# An antibody Fv against an Arenibacter heavy-metal-associated domain

The starting design is an antibody Fv, modelled against a heavy-metal-associated domain-containing protein from Arenibacter.

Target sequence: MWAVAKIQHLKTDADRLKIIRNLNRILDIRVVDVDVLEGKLFFRYKNSFAFEQAKRELYRIGYPMITYTRSGEPNESTDQSYWT

Starting design: VH: EVQLVESGAEVKKPGASVKVSCKASGYGFTEYPIHWVRQAPGQRLEWMGWIAIPIDYPKYSQKFQDRVTITRDTSASTAYMELSSLRSEDTAIYYCARNLEDDWNSRRPFDHVPIAYWGQGTLVTVSS VL: QSALTQPASVSGSPGQSITISCTGTSSDVIRSNYVSWFQQHPGKAPKLMLYDVSKRPSGVSSRFSGSKSGNTASLTISGLQAEDEADYYCSSVTINSRWVFGGGTKLTVL

Backbone model:
């Protein structure tokens, strides 16, 4: 399964490297691309549990998902769990 | 058998655009990205970009990012590469390609899975 | 200049072994074991010969072998044959998920 997410505070190469290092520790996650210019993360995940692990890790390290699109989903989703 | 069949050769004038198609068969089209690679006569291979087929998320080489658009039509199992503002140096063979089968258990990044399956190539000639 | 440097040409006689080098010219390339080699005959699409430095896809002769030392990957062809005459390209991936190819090496079999 594939996902593209807009990431808050992703502005520099240092932000990119921190995201890559921390997500690479998650067994069922594979980082594909981190685009600093658009503030976007492209990654693969094996199951919904792994997707939630990636979302929580990104929140923990200070780079929360704002919105995301997953394979098979026609519309972009907003992550409400971190905004309220 | 994995097959990538490209559209026929094209002759274009400078300033025009070209759109090359790549029809995939022998695998689940949405399971793998499609790459575009070109080769000018007597020149090296140049990677132009790719598209993650399950998501409409293209990635472009810096050299081509201002002029190339890579798209897909999942209902037709077809990827497209459009190159605009053509110049004589854009005369080349344009290949579509797919990655080798990946093994999730290897934990390797997908973008490190090698390119393995190639279309027959599409000659695009740009002349006045 | 390409980020991957190869010699422009190499030659050998039938039955000999030859080696083609591929050297990363920037810190962004060839830091890992993700090096591939392609063979291309005139008028044909490239064919994957090696990946992950030394792994052969199904159907590739064991005469083709690969190694890496530091920033340099090597393709070795043993028992050189006339049909080995082709262009050879190394390839790798940058840290920004972009693919790069070497300039190519023309192998001539004398």
């Amino acid at each position: 399964m594939w996902a593209v997410a807009k990431i808050q505070h992703l502005k520099t190469d240092a932000d990119r490297l921190k995201i890559i290092r921390n997500l690479n520790r998650i067994l069922d996650i594979r980082v594909v691309d981190v685009d600093v210019l658009e503030g976007k993360l492209f990654f693969r995940y094996k199951n919904s549990f792994a997707f939630e692990q990636a979302k929580r890790e990104l929140y923990r390290i200070g780079y929360p998902m704002i919105t995301y699109t997953r394979s098979g989903e026609p519309n972009e989703s907003t992550d409400q769990s971190y905004w309220t | 058998e994995v097959q990538l069949v490209e559209s026929g050769a094209e002759v274009k004038k400078p300033g025009a655009s070209v759109k090359v198609s790549c029809k995939a068969s022998g695998y689940g089209f949405t399971e793998y990205p499609i790459h575009w690679v070109r080769q000018a006569p007597g020149q090296r291979l140049e990677w132009m970009g790719w598209i993650a087929i399950p998501i409409d998320y293209p990635k472009y080489s810096q050299k081509f990012q201002d002029r190339v658009t890579i798209t897909r039509d999942t209902s037709a199992s077809t990827a497209y590469m459009e190159l605009s503002s053509l110049r004589s140096e854009d005369t080349a063979i344009y290949y579509c390609a797919r990655n080798l089968e990946d093994d999730w258990n290897s934990r390797r990044p997908f973008d490190h899975v090698p390119i393995a399956y190639w279309g027959q190539g599409t000659l695009v000639t740009v002349s006045s | 200049q390409s980020a991957l440097t190869q010699p422009a040409s190499v030659s050998g006689s039938p039955g000999q072994s030859i080696t083609i080098s591929c050297t990363g010219t920037s810190s962004d390339v060839i830091r890992s074991n993700y090096v591939s080699w392609f063979q291309q005959h005139p008028g044909k699409a490239p064919k994957l010969m090696l990946y992950d430095v030394s792994k052969r896809p199904s159907g590739v002769s064991s005469r083709f072998s690969g190694s890496k030392s530091g920033n340099t990957a090597s393709l070795t062809i043993s028992g050189l044959q006339a049909e080995d005459e082709a262009d050879y390209y190394c390839s790798s991936v940058t840290i920004n998920s972009r693919w790069v190819f070497g300039g190519g090496t023309k192998l001539t079999v004398l």

Residues are numbered sequentially along each chain. Heavy-chain CDR-H2 lies on the target's strands around W2, V4 and F42, with K59 forming a salt bridge to target D33. In CDR-H3, D102 pairs with target R44, and W104 rests on target D28, R30 and R44 through K46. Light-chain I95 reaches the helix at target R16.

Nothing here is measured in a lab: the structures and outcomes are all computed predictions. Each step is compared with the baseline, the best design up to that point.

## Heavy-chain CDR-H1 and CDR-H3

Heavy-chain P33L+P109R improves predicted affinity over the starting baseline. Position 33 gives up its packing on target W2. P109 only grazes target V31, whereas arginine hydrogen-bonds to the backbone of target V32. That longer, polar side chain may supply the gain, but neither substitution is tested alone. Both carry forward.

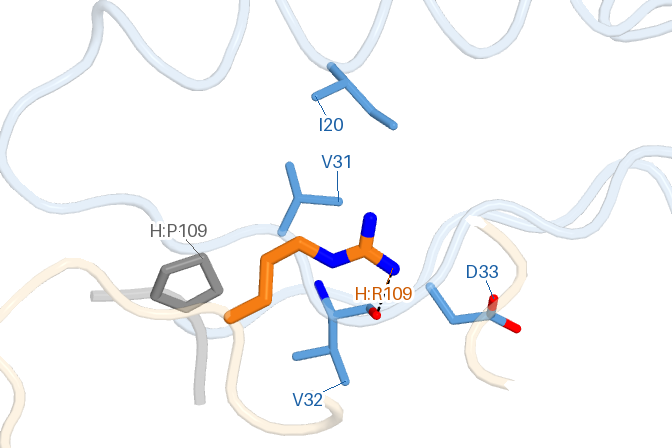
Heavy-chain P109R near target I20, V31, V32 and D33, with the old side chain gray, the new one orange and target residues blue. Only one of the repeated predictions is pictured each time, with dashes for its possible hydrogen bonds; the description keeps to bonds found in a majority of the models.

With heavy-chain R107K, predicted binding is about level with the baseline. Arginine hydrogen-bonds to the backbone of target N24 and L27, but also sits near the like charge of target R30. Lysine keeps only the packing on R30, so those bonds may be dispensable or offset by repulsion. R107 stays.

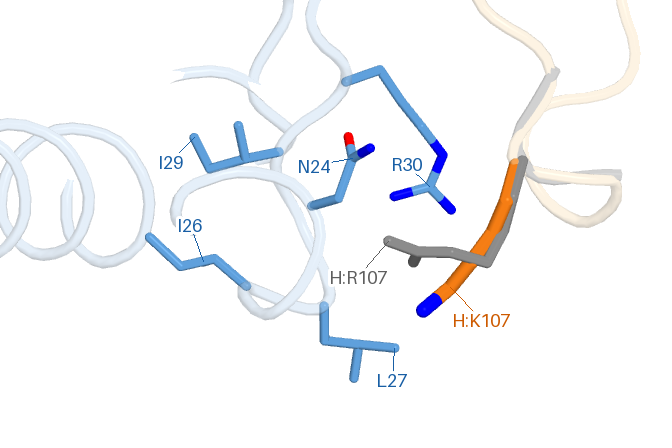
Heavy-chain R107K near target N24, L27 and R30.

## Heavy-chain CDR-H2 on the strands

In this model, heavy-chain I55M leaves binding no better or worse. Isoleucine packs on target W2, A3, V4, F42, R70 and S71. Methionine covers nearly the same patch, trading A3 for T69, which looks like an even exchange of nonpolar contact. The baseline is unchanged.

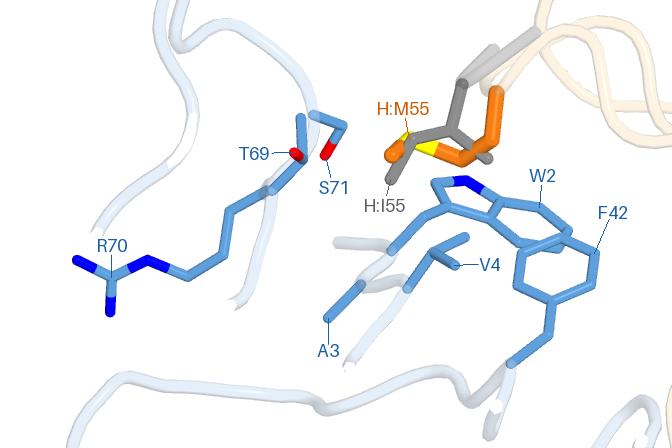
Heavy-chain I55M among target W2, V4, F42 and T69 through S71.

Predicted affinity drops sharply after heavy-chain K59N. Lysine packs against target D33 and forms a salt bridge with it. With the shorter, neutral asparagine, the complex cannot be placed reliably. The charge pair is probably an anchor, and K59 stays.

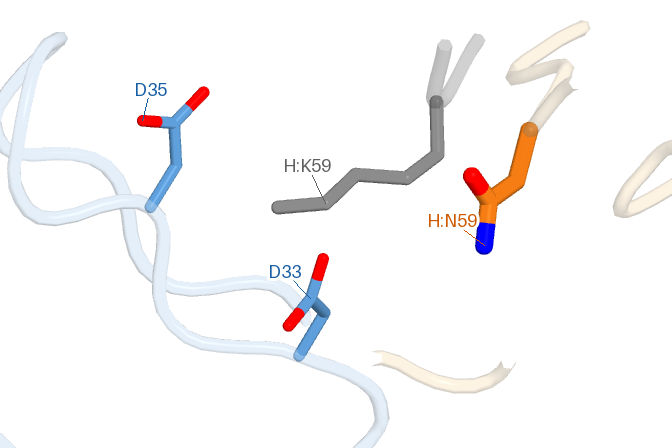
Heavy-chain K59N near target D33 and D35.

Heavy-chain P54W sends predicted binding steeply downward. Proline packs on target W2, and its backbone hydrogen-bonds to target S71. Tryptophan spreads over target W2, T69, R70 and S71, but the bond disappears and the pose shifts, taking heavy-chain W50 and A52 off target F42. The loop seems to need proline's compactness or rigidity, and P54 stays.

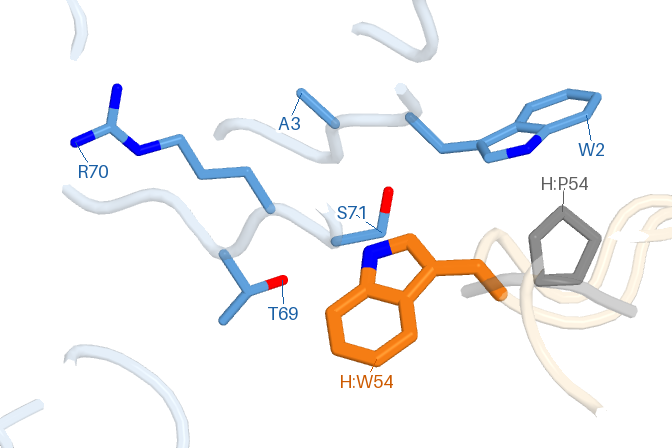
Heavy-chain P54W near target W2, T69, R70 and S71.

## CDR-H3 and CDR-L3 around target R30 through D33

The heavy-chain D111F variant is a stronger predicted binder than the baseline. Aspartate packs only on target V32, a poor partner for a charge. Phenylalanine packs on target W2, V32 and R44, and its backbone hydrogen-bonds to that of target V31. Heavy-chain L33 now reaches target W2 and heavy-chain D102 pairs with target R30, while heavy-chain R107 loses its hydrogen bonds. The ring plausibly fills a largely nonpolar gap, and D111F joins the baseline.

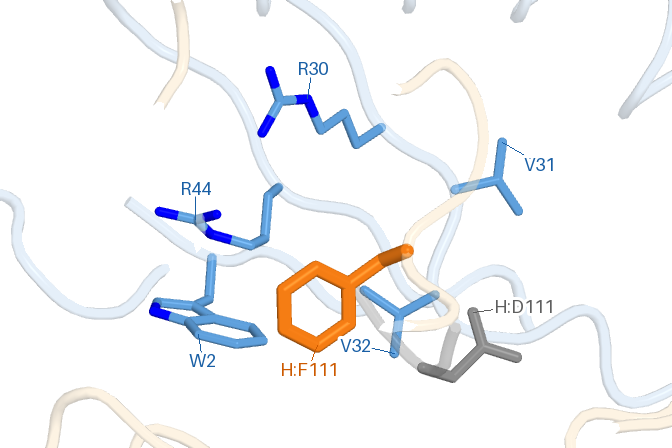
Heavy-chain D111F near target W2, V31, V32 and R44, with the old binder laid onto the new pose.

Heavy-chain D103T+F110Y greatly diminishes predicted affinity. The D103 backbone hydrogen-bonds to target R30, and F110 packs on target I20 and V31. Both replacements only brush the target, and heavy-chain D102 and W104 also lose their polar links to R30. New salt bridges elsewhere apparently do not compensate. This step cannot separate the substitutions, and neither is kept.

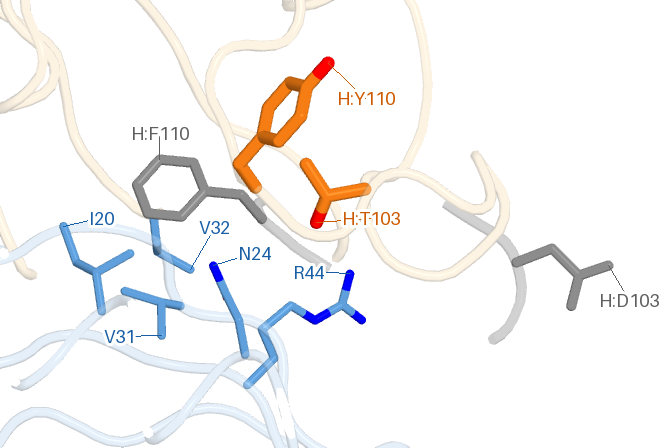
Heavy-chain D103T+F110Y near target I20, V31, V32 and R44.

With heavy-chain R109W + light-chain S97R, predicted binding is far below the baseline. R109, which by now hydrogen-bonds to the backbone of target L27, gives way to a ring that merely packs on target I20 and N24. S97 hydrogen-bonds to target D33 and the V32 backbone, whereas arginine loses both and lands near the like charge of target R16. Either change could be costly, and both are dropped.

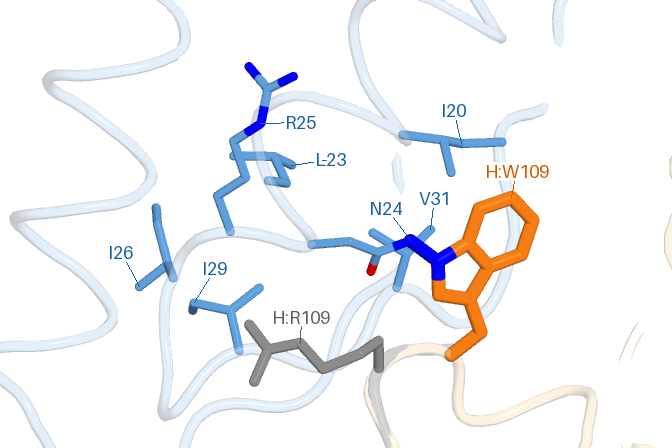
Heavy-chain R109W near target I20, N24 and V31.

Heavy-chain D103W appears to leave the design worse at binding in this model. The backbone hydrogen bond to target R30 is lost, and tryptophan packs on target F42 in a different pose. Aspartate may help shape the loop beside this positively charged part of the target, and it stays.

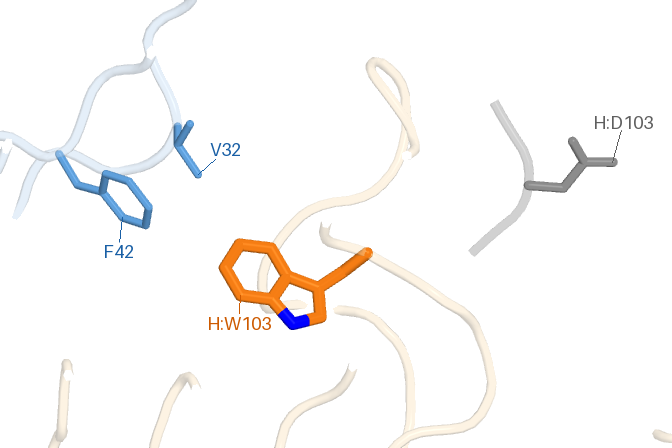
Heavy-chain D103W near target V32 and F42, with the old binder laid onto the new pose.

## Across the heavy-chain loops

Predicted affinity decreases greatly following heavy-chain Y57L+F110G. Tyrosine packs on target V4, D33 and F42 and hydrogen-bonds to D33, but leucine retains only F42. Glycine has no side chain to replace F110 against target I20 and V31. Both sites lose contact, so the cost cannot be assigned to one, and the baseline stands.

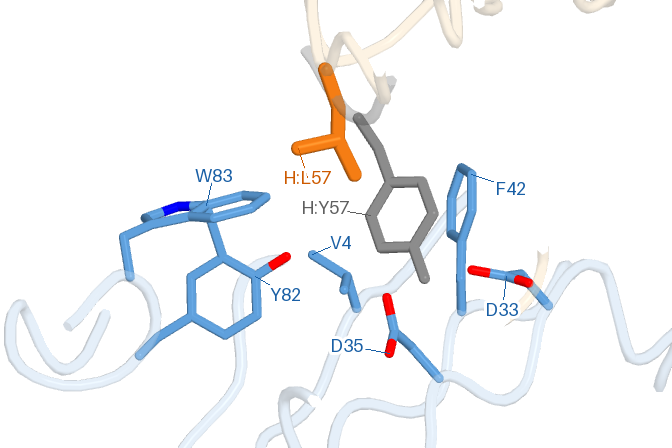
Heavy-chain Y57L near target V4, D33 and F42.

For heavy-chain E31M+R109M, the predicted direction of binding is sharply downward. Position 31 makes only glancing contact before and after. Methionine at 109 packs on target I20 and V31 but cannot replace arginine's hydrogen bond to the target L27 backbone. This again suggests that position 109 suits a polar donor, though it is not isolated. Neither substitution is kept.

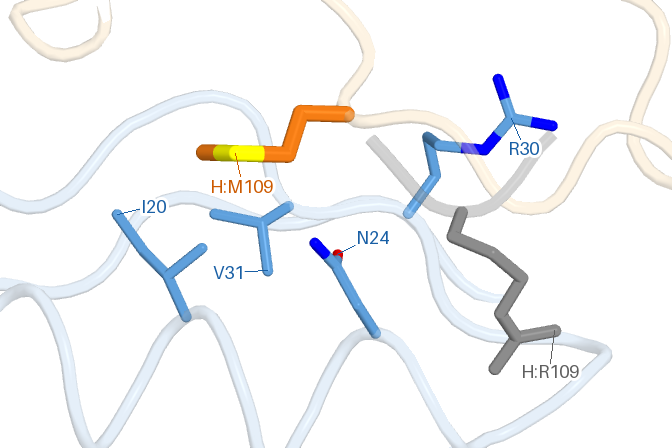
Heavy-chain R109M near target I20, N24 and V31, with the old binder laid onto the new pose.

The heavy-chain W104Y variant is a much weaker predicted binder than the baseline. Tryptophan lies across target D28 through R30 and R44 through K46, with a backbone hydrogen bond to R30. Tyrosine scarcely reaches R30 and R44, and the pose shifts. The broad indole ring seems necessary to span this surface, so W104 stays.

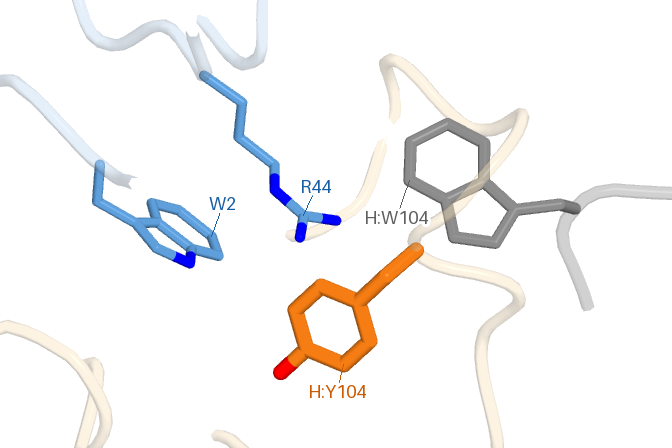
Heavy-chain W104Y near target W2 and R44, with the old binder laid onto the new pose.

## CDR-H2 and the neighboring CDR3 loops

Heavy-chain I55L improves predicted affinity over the baseline. Here isoleucine packs on target A3, V4, F42 and R70. Leucine gives up F42 but adds target W2, T69 and S71, and heavy-chain E31 gains a hydrogen bond to W2. Methionine reached similar residues in an earlier baseline without benefit, so leucine's particular shape may matter more than its reach. I55L carries forward.

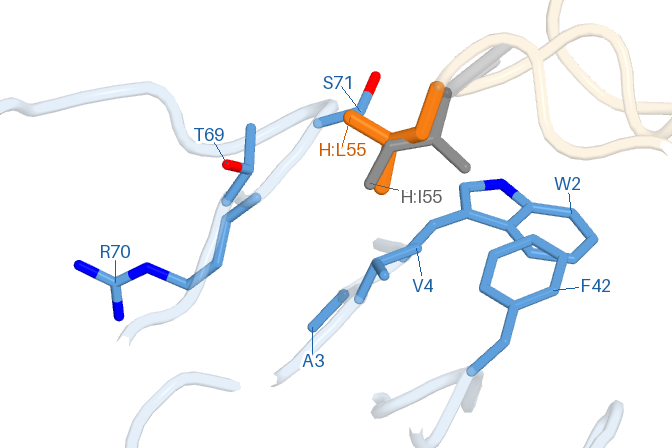
Heavy-chain I55L among target W2, A3, V4 and T69 through S71.

With heavy-chain P54F + light-chain S97I, predicted binding is well down on the baseline. Like tryptophan before it, phenylalanine extends from target W2 onto T69, R70 and S71. Isoleucine cannot make serine's hydrogen bonds to target V32 and D33, and has no lasting contact. Both changes may contribute, and both are dropped.

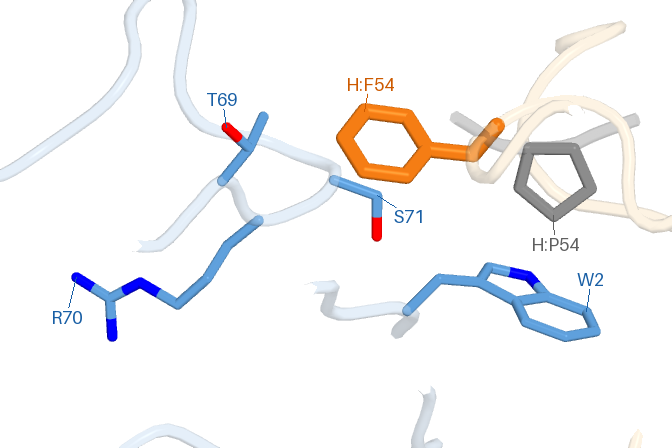
Heavy-chain P54F near target W2, T69, R70 and S71.

In this model, heavy-chain F110Y leaves binding essentially unchanged. Tyrosine keeps phenylalanine's packing on target I20 and adds V31, so either ring seems to fit. That points to D103T as the likelier cause of the earlier pair's loss, although the baseline has since changed. F110 stays.

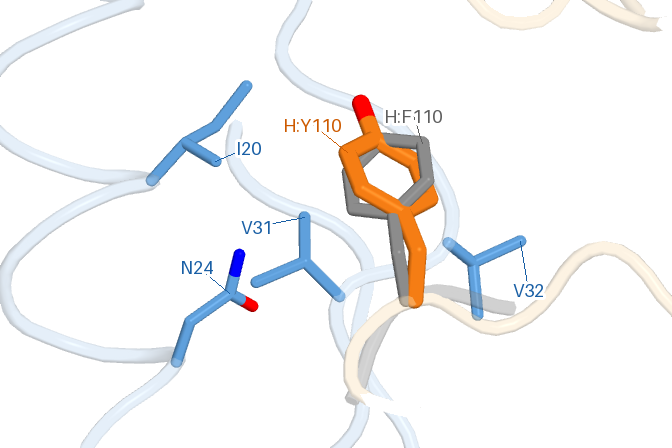
Heavy-chain F110Y near target I20 and V31.

Predicted affinity falls steeply following heavy-chain P54L+D102W. Leucine still packs on target W2, but tryptophan trades aspartate's salt bridges with target R30 and R44 for packing on target V32, and the pose shifts. The lost charge pairs are a plausible cause, though replacing P54 may also hurt. The baseline stands.

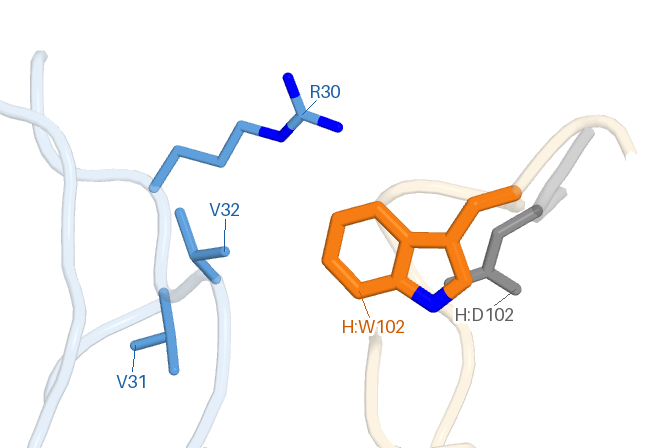
Heavy-chain D102W near target R30, V31 and V32, with the old binder laid onto the new pose.

Heavy-chain Y57F takes predicted binding sharply downward. Phenylalanine keeps the packing on target V4 and F42 but loses both the packing and the hydrogen bond at target D33. Only the hydroxyl is removed, so its bond to D33 appears important, consistent with the earlier Y57L pair. Y57 stays.

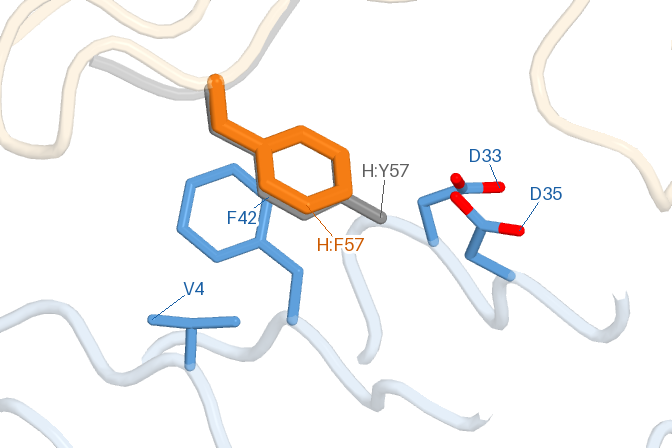
Heavy-chain Y57F near target V4, D33 and F42.

## The resulting design

The best design carries heavy-chain P33L+I55L+P109R+D111F. It is predicted to bind far better than the start, with a confidently modelled interface.

Final design: VH: EVQLVESGAEVKKPGASVKVSCKASGYGFTEYLIHWVRQAPGQRLEWMGWIAIPLDYPKYSQKFQDRVTITRDTSASTAYMELSSLRSEDTAIYYCARNLEDDWNSRRRFFHVPIAYWGQGTLVTVSS VL: QSALTQPASVSGSPGQSITISCTGTSSDVIRSNYVSWFQQHPGKAPKLMLYDVSKRPSGVSSRFSGSKSGNTASLTISGLQAEDEADYYCSSVTINSRWVFGGGTKLTVL

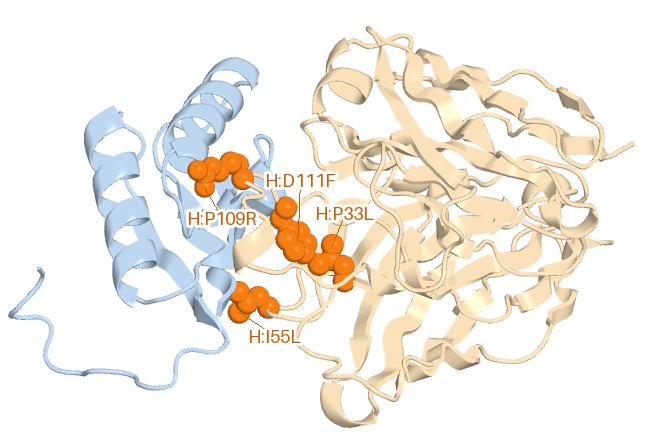
The whole final complex, with the target pale blue, the binder pale orange and side chains that differ from the start as orange spheres.

## What the target wants

Around target W2, V4 and V32, the predictions favor well-fitted nonpolar side chains: leucine at heavy-chain 55, phenylalanine at 111 and the compact proline at 54. Target I20 accepts phenylalanine or tyrosine at heavy-chain 110.

At target D33, they favor the positive charge of heavy-chain K59 and the hydroxyl of heavy-chain Y57. Around target R30 and R44, they favor the broad ring of heavy-chain W104 and the aspartate at 103. Paired substitutions also support, less firmly, keeping the acidic heavy-chain D102, a long donor such as heavy-chain R109 for the target backbone near N24, and the small, polar light-chain S97 beside target D33.

The predictions argue against adding bulk at heavy-chain 54 or 103, shrinking heavy-chain W104, or stripping target D33 of its polar partners. Extra packing is a poor trade when it costs these interactions or moves the pose.